# Designing a nanobody against an aspartyl beta-hydroxylase

The target is an aspartyl beta-hydroxylase from Hyphomicrobiales, possibly a single domain of it. The site spans loops, short helical stretches and strands, and mixes aromatic, aliphatic and charged side chains. Every structure and binding outcome here is computed, not measured.

Target sequence: MQCPDRLRLPLSFDADQLAADLVRLSATRWIDHFVTQNYEGSWSVIPLRAPAGARHPVKMIYADPTATDFEDTPMLAECPYFRAVLSSLACPLQAVRLMRLTPGSVIREHTDLDLSFERGSVRLHIPVITNAGVEFDLNRRRVIMEAGSCWYLRLSDPHRVANRGETDRVHLVIDAAVNDWVASLFAAAMRE

Starting nanobody, 120 residues: DVQLVESGGGLVQPGGSLRLSCAASGDISNILENGWYRQAPGKQRELVATIFIGGETEYADSVKGRFTISRDNAKNTVYLQMNSLRPEDTAVYYCNAGKLINHDQLGDYWGQGTLVTVSS

Computed backbone of the complex, before any changes:
């Protein structure tokens, strides 16, 4: 099956409940990315699911391709709706993170290794809060993603993100292994 | 690309001490963690100690209180001080660097290993 570089999945989530869970989390839980040359402004993470036994932010906020077991963090326990969203995905979940980009911030153009349907691991994006000034460019073409929508993005291709708006942009970012359920979900989305 | 070279292994009696060194060269930018792992014959490689970019450390339960990981940033070298050595510490010790290879993913880089034998 040959996937496009962007795919809106036939899953919809309640934007108000997503935002409510975000509000439950303390502002002190946000962890800035450690390599500041990769972005301008503030690009930060709350880990909701991380490699089993991980306690240090370096292990919890970055993807680890050698990790085989994952566990929920205490932050996810505070988020009943995020738990319901994750439970609805009938696939093996890997890392799950909230990723925040503040007003005026930019993630520089890059590629992420082995994040494609064809490679067996996908990264799904569900916007929790967003605004009209968000620029998510994949293969130098804009992707417009509404709060509560669910998207596959082939992030092994060049992408950049800017928040030109006046409010935070937060995505629920879910790494998952491809199984038959994921493949069927993608096939259904491609027929639309 | 980063290269890691271990040194300091050898034969030591039970109760003795050794200090392992891991010198890093090449593209050492964006290393967020350094670690020591060990592999005994017929066993899986296991984490011994980790030191993170902020200086925080973590240890396997089996070595807590006996081993100390440290880093000298001026020399790009990570050390493992091993005290009160026991026969079960016998293994090939590998140093590891966790380097951010893109904006989001840690890659692992490994040295070739140094043998530590604890035997009378």
């Amino acid at each position: 099956m040959q996937c496009p570089d962007r795919l809106r999945l036939p899953l919809s989530f309640d934007a108000d409940q997503l935002a409510a869970d975000l509000v439950r989390l303390s502002a002190t839980r946000w962890i800035d990315h450690f390599v500041t040359q990769n972005y301008e402004g503030s690009w930060s993470v709350i880990p909701l699911r991380a490699p089993a036994g991980a306690r240090h932010p370096v292990k919890m906020i970055y993807a680890d391709p050698t990790a085989t077991d994952f566990e929920d963090t205490p932050m996810l326990a505070e988020c009943p709706y995020f738990r319901a969203v994750l439970s609805s995905l009938a696939c093996p979940l890997q890392a799950v993170r909230l990723m925040r980009l503040t007003p005026g911030s930019v993630i520089r153009e890059h590629t992420d290794l082995d994040l494609s349907f064809e490679r067996g691991s996908v990264r799904l994006h569900i916007p929790v809060i967003t605004n009209a000034g968000v620029e998510f460019d994949l293969n130098r073409r804009r992707v417009i993603m509404e709060a509560g929508s669910c998207w596959y993005l082939r992030l092994s291709d060049p992408h950049r993100v800017a928040n030109r708006g006046e409010t935070d942009r937060v995505h629920l970012v879910i790494d998952a292994a491809v199984n038959d359920w994921v493949a069927s979900l993608f096939a259904a989305a491609m027929r639309e | 690309d980063v290269q890691l070279v271990e040194s300091g292994g050898g034969l030591v009696q039970p109760g003795g001490s050794l200090r392992l060194s891991c010198a890093a060269s090449g593209d050492i930018s964006n290393i967020l963690e350094n670690g020591w792992y060990r592999q005994a014959p017929g066993k899986q490689r296991e984490l011994v100690a980790t030191i993170f970019i902020g200086g925080e450390t973590e240890y396997a339960d089996s070595v807590k209180g006996r081993f100390t990981i440290s880093r000298d940033n001026a020399k790009n070298t990570v050390y493992l001080q091993m005290n009160s050595l026991r026969p079960e510490d016998t293994a090939v010790y590998y140093c590891n660097a966790g380097k951010l290879i893109n904006h989001d993913q840690l890659g692992d880089y490994w040295g070739q290993g140094t043998l530590v034998t604890v035997s009378s």

Numbering runs sequentially along each chain, without an antibody scheme. At the start, the binder's CDR1 lies against target Phe34, Val35, Val58, Lys59 and Tyr62, and CDR2 meets target His56, Val58 and Lys59. CDR3 makes backbone hydrogen bonds with target Ala63 and reaches toward target Trp43, His110 and Arg123. Each design changes the binder and is compared with its parent, the best design so far.

## Design 1: Phe52→Tyr

With Phe52→Tyr, the binder's predicted hold on the target is about the same. This CDR2 ring still rests against target His56 and Val58 but loses Lys59. The added hydroxyl finds no hydrogen-bond partner on the target, and the parent stays.

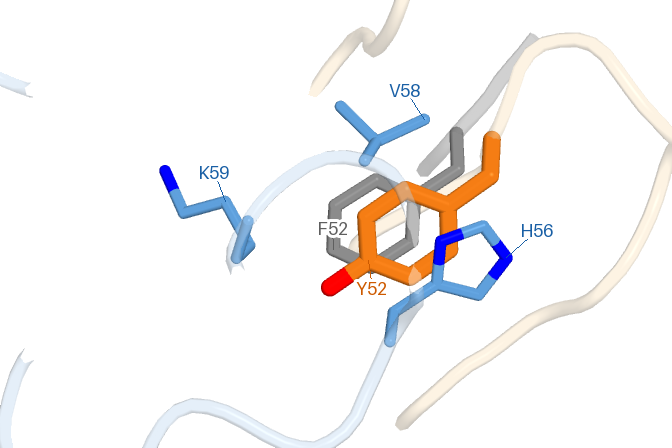
Binder Phe52→Tyr beside target His56, Val58 and Lys59, with the old side chain gray, the new one orange and target residues blue. Dashes in these pictures mark polar contacts in a single prediction; the text counts only contacts that most of the models share.

## Design 2: His103→Phe

Modelling places His103→Phe above the parent. In CDR3, histidine sits among target Asn38, Trp43, Arg108 and His110, hydrogen-bonding to the last. Phenylalanine gives up that bond, keeps all four neighbours and adds target Ile107. A nonpolar ring probably suits this partly hydrophobic pocket better. This design becomes the parent.

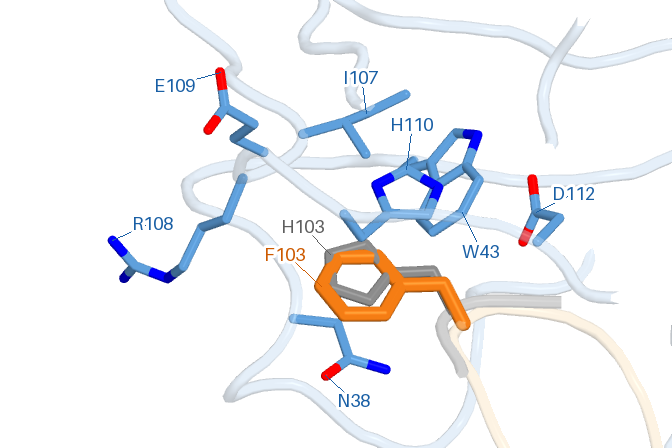
Binder His103→Phe among target Asn38, Trp43, Ile107, Arg108 and His110.

## Design 3: Phe103→Leu

Predicted affinity falls with Phe103→Leu. Leucine keeps target Asn38, Trp43 and His110 but misses Ile107 and Arg108, while binder Leu32 and Ile53 lose target Phe34. Hydrophobicity alone seems insufficient: the pocket appears to prefer a broad, flat ring. Phe103 stays.

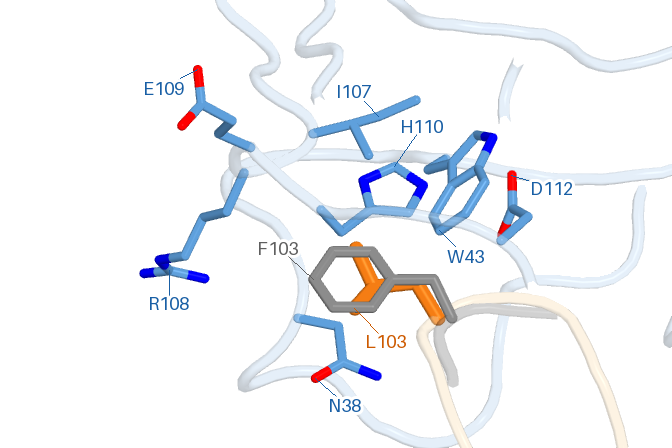
Binder Phe103→Leu among target Asn38, Trp43, Ile107, Arg108 and His110.

## Design 4: Glu56→Tyr

The Glu56→Tyr variant is predicted to be a far worse binder than the parent. The CDR2 glutamate both touches and hydrogen-bonds to target His56, whereas tyrosine only touches it. A carboxylate is a good partner for a histidine NH, so the lost bond is the likely cause. Glu56 stays.

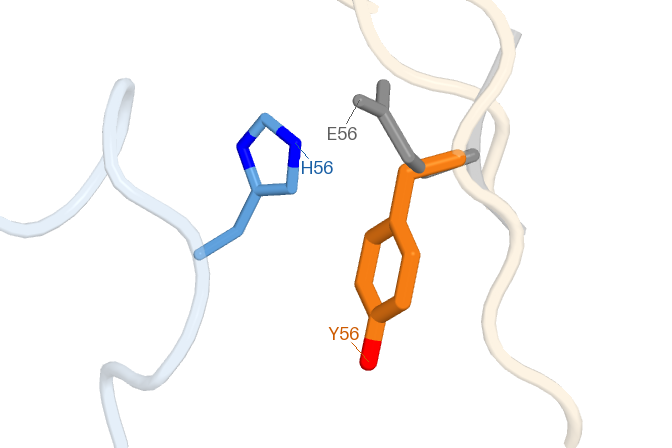
Binder Glu56→Tyr next to target His56.

## Design 5: Phe52→Tyr, with Phe103 present

On this parent, Phe52→Tyr leaves the modelled hold essentially unchanged. Again the ring keeps target His56 and Val58 and drops Lys59. Either aromatic appears to serve, and the change is not adopted.

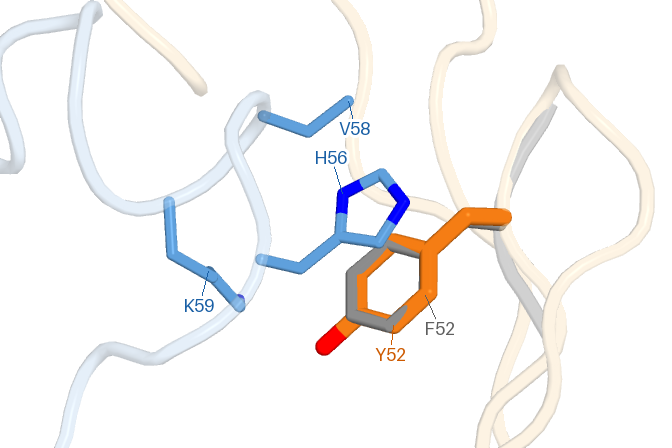
Binder Phe52→Tyr beside target His56, Val58 and Lys59.

## Design 6: Phe52→Leu, Ile53→Ser, Leu100→Tyr and Asn102→Leu

The prediction puts these four changes far below the parent, and the binder cannot be placed reliably. In the parent, Phe52 covers target His56, Val58 and Lys59, Ile53 meets target Phe34, and Leu100 meets target Val35 and Tyr62; Asn102 makes only glancing contact. Shrinking two hydrophobic CDR2 residues could remove needed surface, but no single change can be blamed. None is kept.

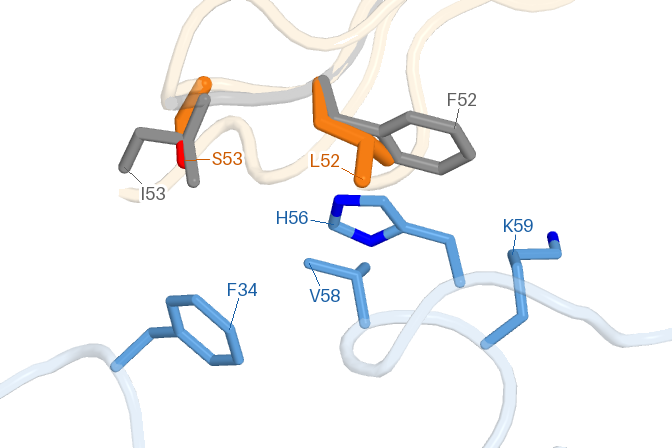
Binder Phe52→Leu and Ile53→Ser, overlaid on the parent's pose, near target Phe34, His56, Val58 and Lys59.

## Design 7: Leu32→Gly, Asn102→Ala, Phe103→Leu and Asp104→Gly

Computed affinity drops sharply for this combination. Leu32 in CDR1 nestles among target Phe34, Val58 and Tyr62, whereas glycine only grazes Val58. Gly104 keeps the backbone bond to target Ala63 but forfeits the salt bridges to target Arg97 and Arg123. Leu103 again reaches less of its pocket, and Ala102 remains peripheral. Several losses probably add up, and the parent stays.

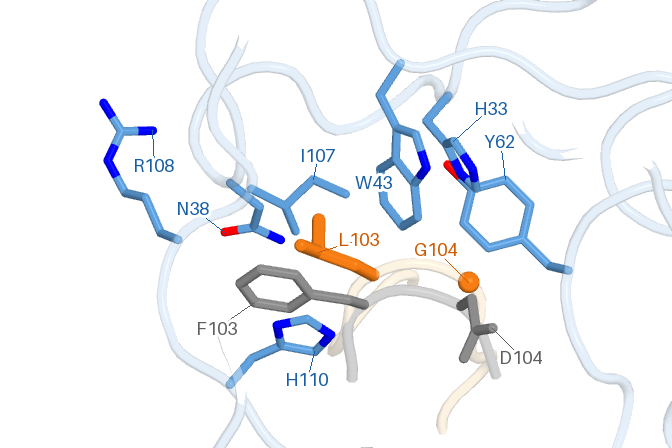
Binder Phe103→Leu and Asp104→Gly near target Asn38, Trp43, Tyr62, Ile107, Arg108 and His110.

## Design 8: Leu100→Glu

In the model, Leu100→Glu looks neither better nor worse than the parent. This CDR3 glutamate preserves leucine's contacts with target Val35 and Tyr62 and adds a hydrogen bond to target Asn38. The cost of taking a charge partly out of water may cancel that gain. Leu100 stays.

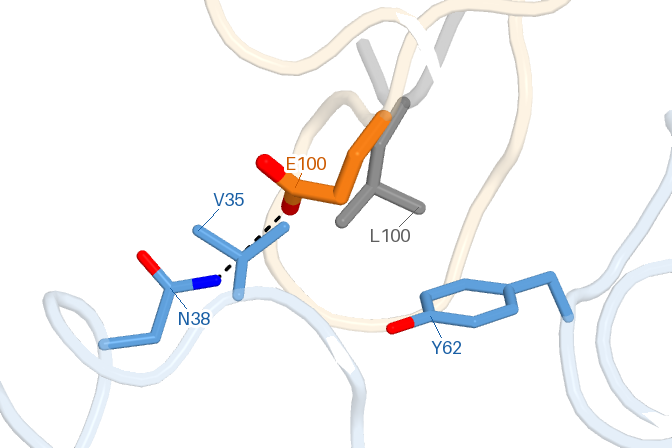
Binder Leu100→Glu beside target Val35, Asn38 and Tyr62.

## Design 9: Asp108→Arg

With Asp108→Arg, the binder's predicted grip is stronger. The CDR3 aspartate sits near target Asp64, a like charge. Arginine forms a salt bridge with it and lies along target Pro65 and Thr66. Trading repulsion for attraction plausibly outweighs the arginine's closeness to positive target Lys59. Meanwhile, binder Glu33 lies less snugly against that lysine and comes near target Asp64. This design becomes the parent.

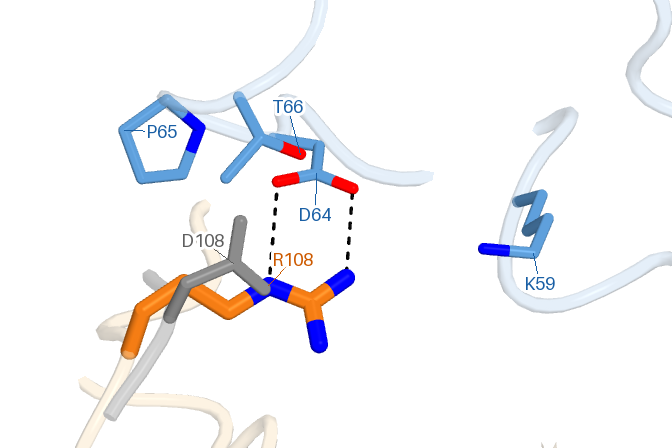
Binder Asp108→Arg near target Lys59, Asp64, Pro65 and Thr66.

## Design 10: Glu56→Tyr, Asp104→Asn, Leu106→Phe and Arg108→Asp

Modelling ranks this set far beneath the parent and yields no trustworthy arrangement of the complex. It removes the binder groups that bond to target His56, Arg97, Arg123 and Asp64, and enlarges the CDR3 leucine lying against target Tyr62 and Asp64. Tyr56 and Asp108 each fared worse in single comparisons, so the result says little about Asn104 or Phe106. The parent stays.

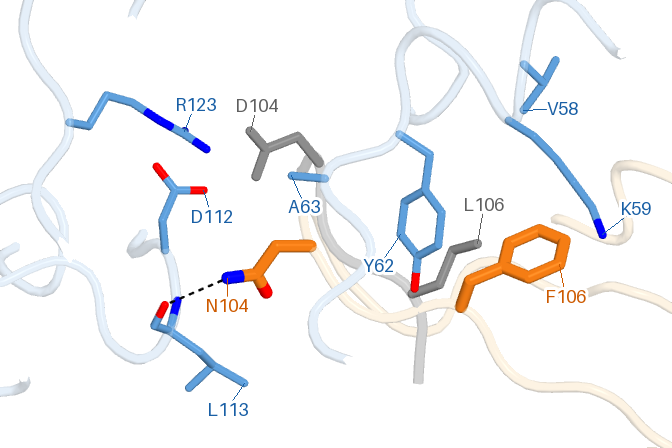
Binder Asp104→Asn and Leu106→Phe near target Tyr62, Ala63, Asp112, Leu113 and Arg123.

## Design 11: Glu58→Tyr

Glu58→Tyr lowers the expected affinity. The CDR2 glutamate only brushes target Arg55, His56 and Lys59, and tyrosine makes no consistent contact. Binder Asp104 also loses its salt bridge to target Arg97. A negative charge near this basic patch may help even without close contact. Glu58 stays.

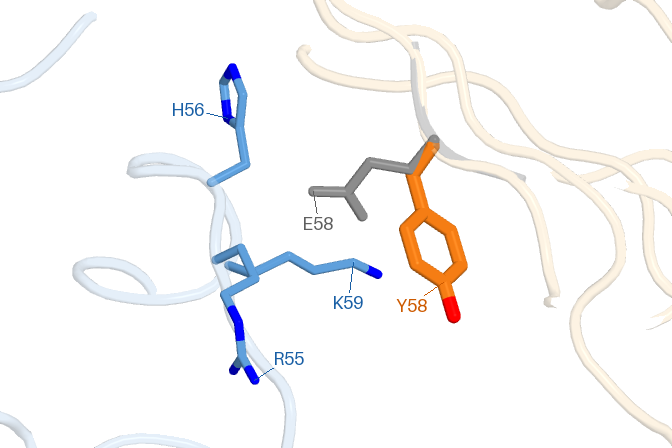
Binder Glu58→Tyr near target Arg55, His56 and Lys59.

## Design 12: Ile53→Val

The Ile53→Val variant is predicted to bind about as well as the parent. Both branched side chains reach target Phe34 from CDR2, so isoleucine's extra carbon seems dispensable. With no gain, Ile53 stays.

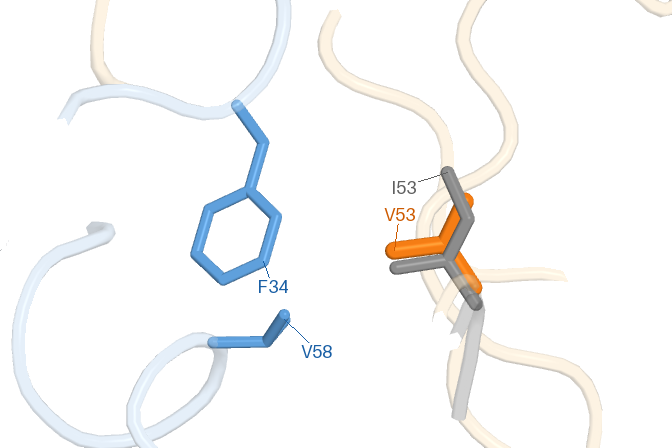
Binder Ile53→Val beside target Phe34 and Val58.

## Design 13: Glu33→Leu, Phe52→Tyr, Leu100→Glu and Ile101→Val

Together, these changes give a firmer modelled hold. In CDR1, Leu33 surrenders a salt bridge to target Lys59 but rests against that lysine and removes a negative charge near target Asp64. Tyr52 here keeps target His56, Val58 and Lys59, and Glu100 again bonds to target Asn38. Val101 loses a faint contact with target Leu113.

Tyr52 and Glu100 made little difference alone on earlier parents, so Leu33 is a plausible contributor, but no design isolates it. All four changes pass into the new parent.

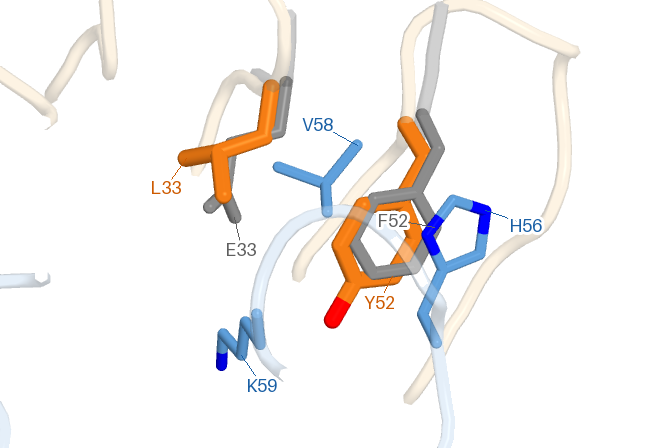
Binder Phe52→Tyr and Glu33→Leu beside target His56, Val58 and Lys59.

## Design 14: Leu33→Phe, Tyr52→Phe, Phe103→Ile and Leu106→Phe

This combination is computed to fall well below the parent. Phe33 meets target Val58 instead of Lys59, and Ile103 misses target Ile107 and Arg108. Phe52 and Phe106 keep their predecessors' contacts. Elsewhere, binder Leu32 loses target Phe34, and binder Arg108 loses target Pro65 and Thr66. Removing the ring at 103 is a likely factor, though the effects cannot be separated. None is kept.

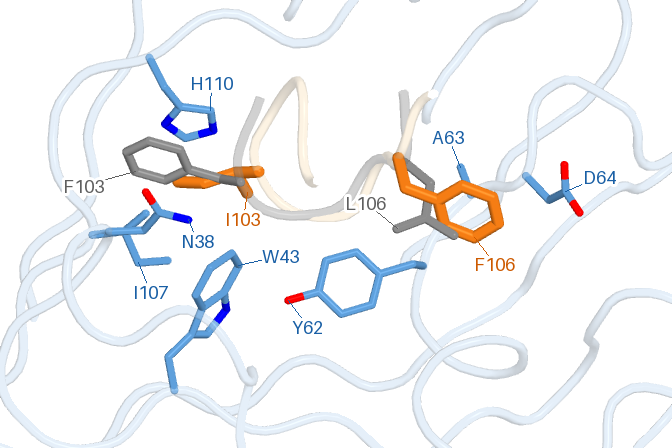
Binder Phe103→Ile and Leu106→Phe near target Asn38, Trp43, Tyr62, Asp64, Ile107 and His110.

## Design 15: Tyr52→Arg

Predicted affinity is greatly reduced by Tyr52→Arg, and the binder's position becomes uncertain. Tyrosine lays a ring across target His56, Val58 and Lys59. Arginine would bring a flexible, positive side chain beside that lysine, probably a poor match in both shape and charge. Tyr52 stays.

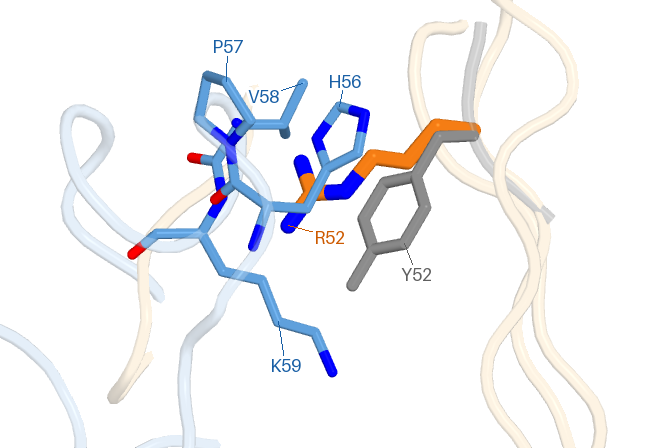
Binder Tyr52→Arg, overlaid on the parent's pose, near target His56, Pro57, Val58 and Lys59.

## Design 16: Asn102→Ile

The Asn102→Ile variant looks like a weaker binder in the prediction. The CDR3 asparagine touches target Asp112. Isoleucine keeps that contact and adds target Leu113, while binder Glu100 gains a hydrogen bond to target Tyr62. These added contacts do not explain the decline. Asn102 stays.

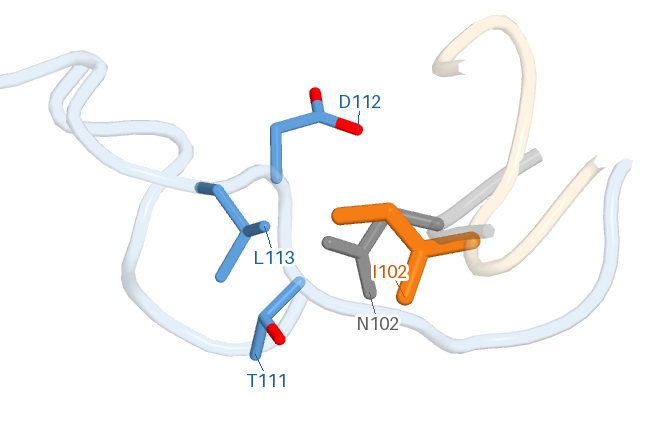
Binder Asn102→Ile beside target Thr111, Asp112 and Leu113.

## Design 17: Leu33→Ile, Glu100→Arg, Phe103→Ile and Arg108→His

With these four changes, the binder's computed hold is weaker. Ile33 adds contact with target Val58, and Arg100 adds a hydrogen bond to target Gln37. However, Ile103 loses target Trp43 and Arg108. His108 replaces the salt bridge to target Asp64 with a hydrogen bond and misses target Pro65 and Thr66. The losses may outweigh the gains, with no one change singled out. The parent stays.

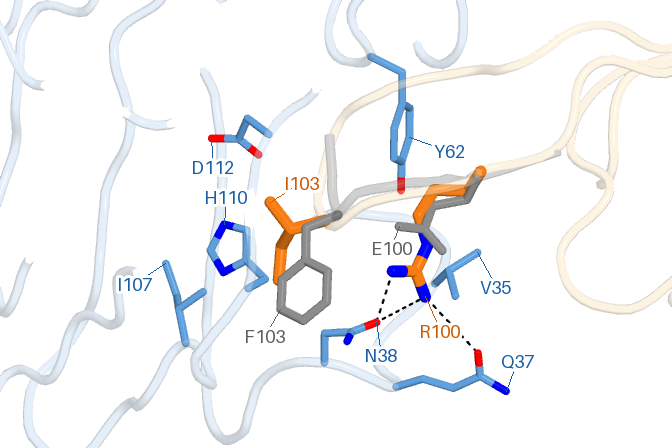
Binder Phe103→Ile and Glu100→Arg near target Val35, Gln37, Asn38, Tyr62, Ile107 and His110.

## The resulting nanobody

Design 13 is the best overall, predicted to bind far better than the start, with a confidently modelled interface. It carries Glu33→Leu, Phe52→Tyr, Leu100→Glu, Ile101→Val, His103→Phe and Asp108→Arg.

Final sequence: DVQLVESGGGLVQPGGSLRLSCAASGDISNILLNGWYRQAPGKQRELVATIYIGGETEYADSVKGRFTISRDNAKNTVYLQMNSLRPEDTAVYYCNAGKEVNFDQLGRYWGQGTLVTVSS

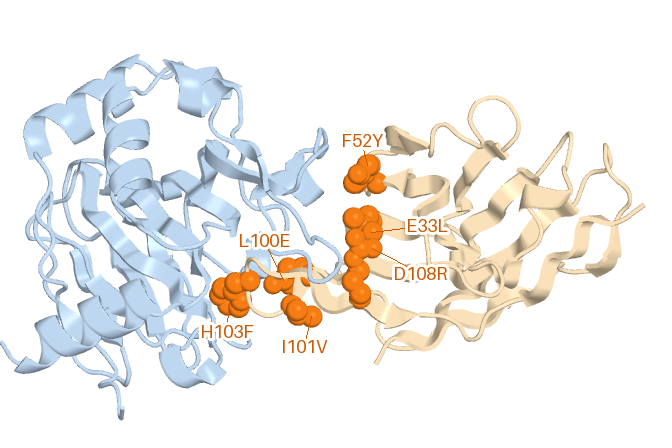
The final complex, with the target pale blue, the binder pale orange and side chains that differ from the start as orange spheres.

## What this target wants from a binder

The predictions favor phenylalanine at binder position 103, in the pocket around target Trp43, Ile107 and His110, and arginine at 108, opposite target Asp64. In CDR2, they favor either phenylalanine or tyrosine at 52, glutamate at 56 to bond with target His56, and glutamate at 58 near the target's basic patch.

The best model also uses binder Leu32 against target Phe34, Val58 and Tyr62, Leu33 against target Lys59, and Asp104 paired with target Arg123, while the backbones of Asp104 and Leu106 bond to target Ala63. These positions were changed only in groups, so their individual needs are less certain. Binder position 53 tolerates isoleucine or valine, and 100 accepts leucine or glutamate.

The predictions argue against arginine at binder position 52, tyrosine at 56 or 58, isoleucine in place of Asn102, an aliphatic side chain at 103 and aspartate at 108. Matching shape and charge appears to matter more here than simply adding contacts.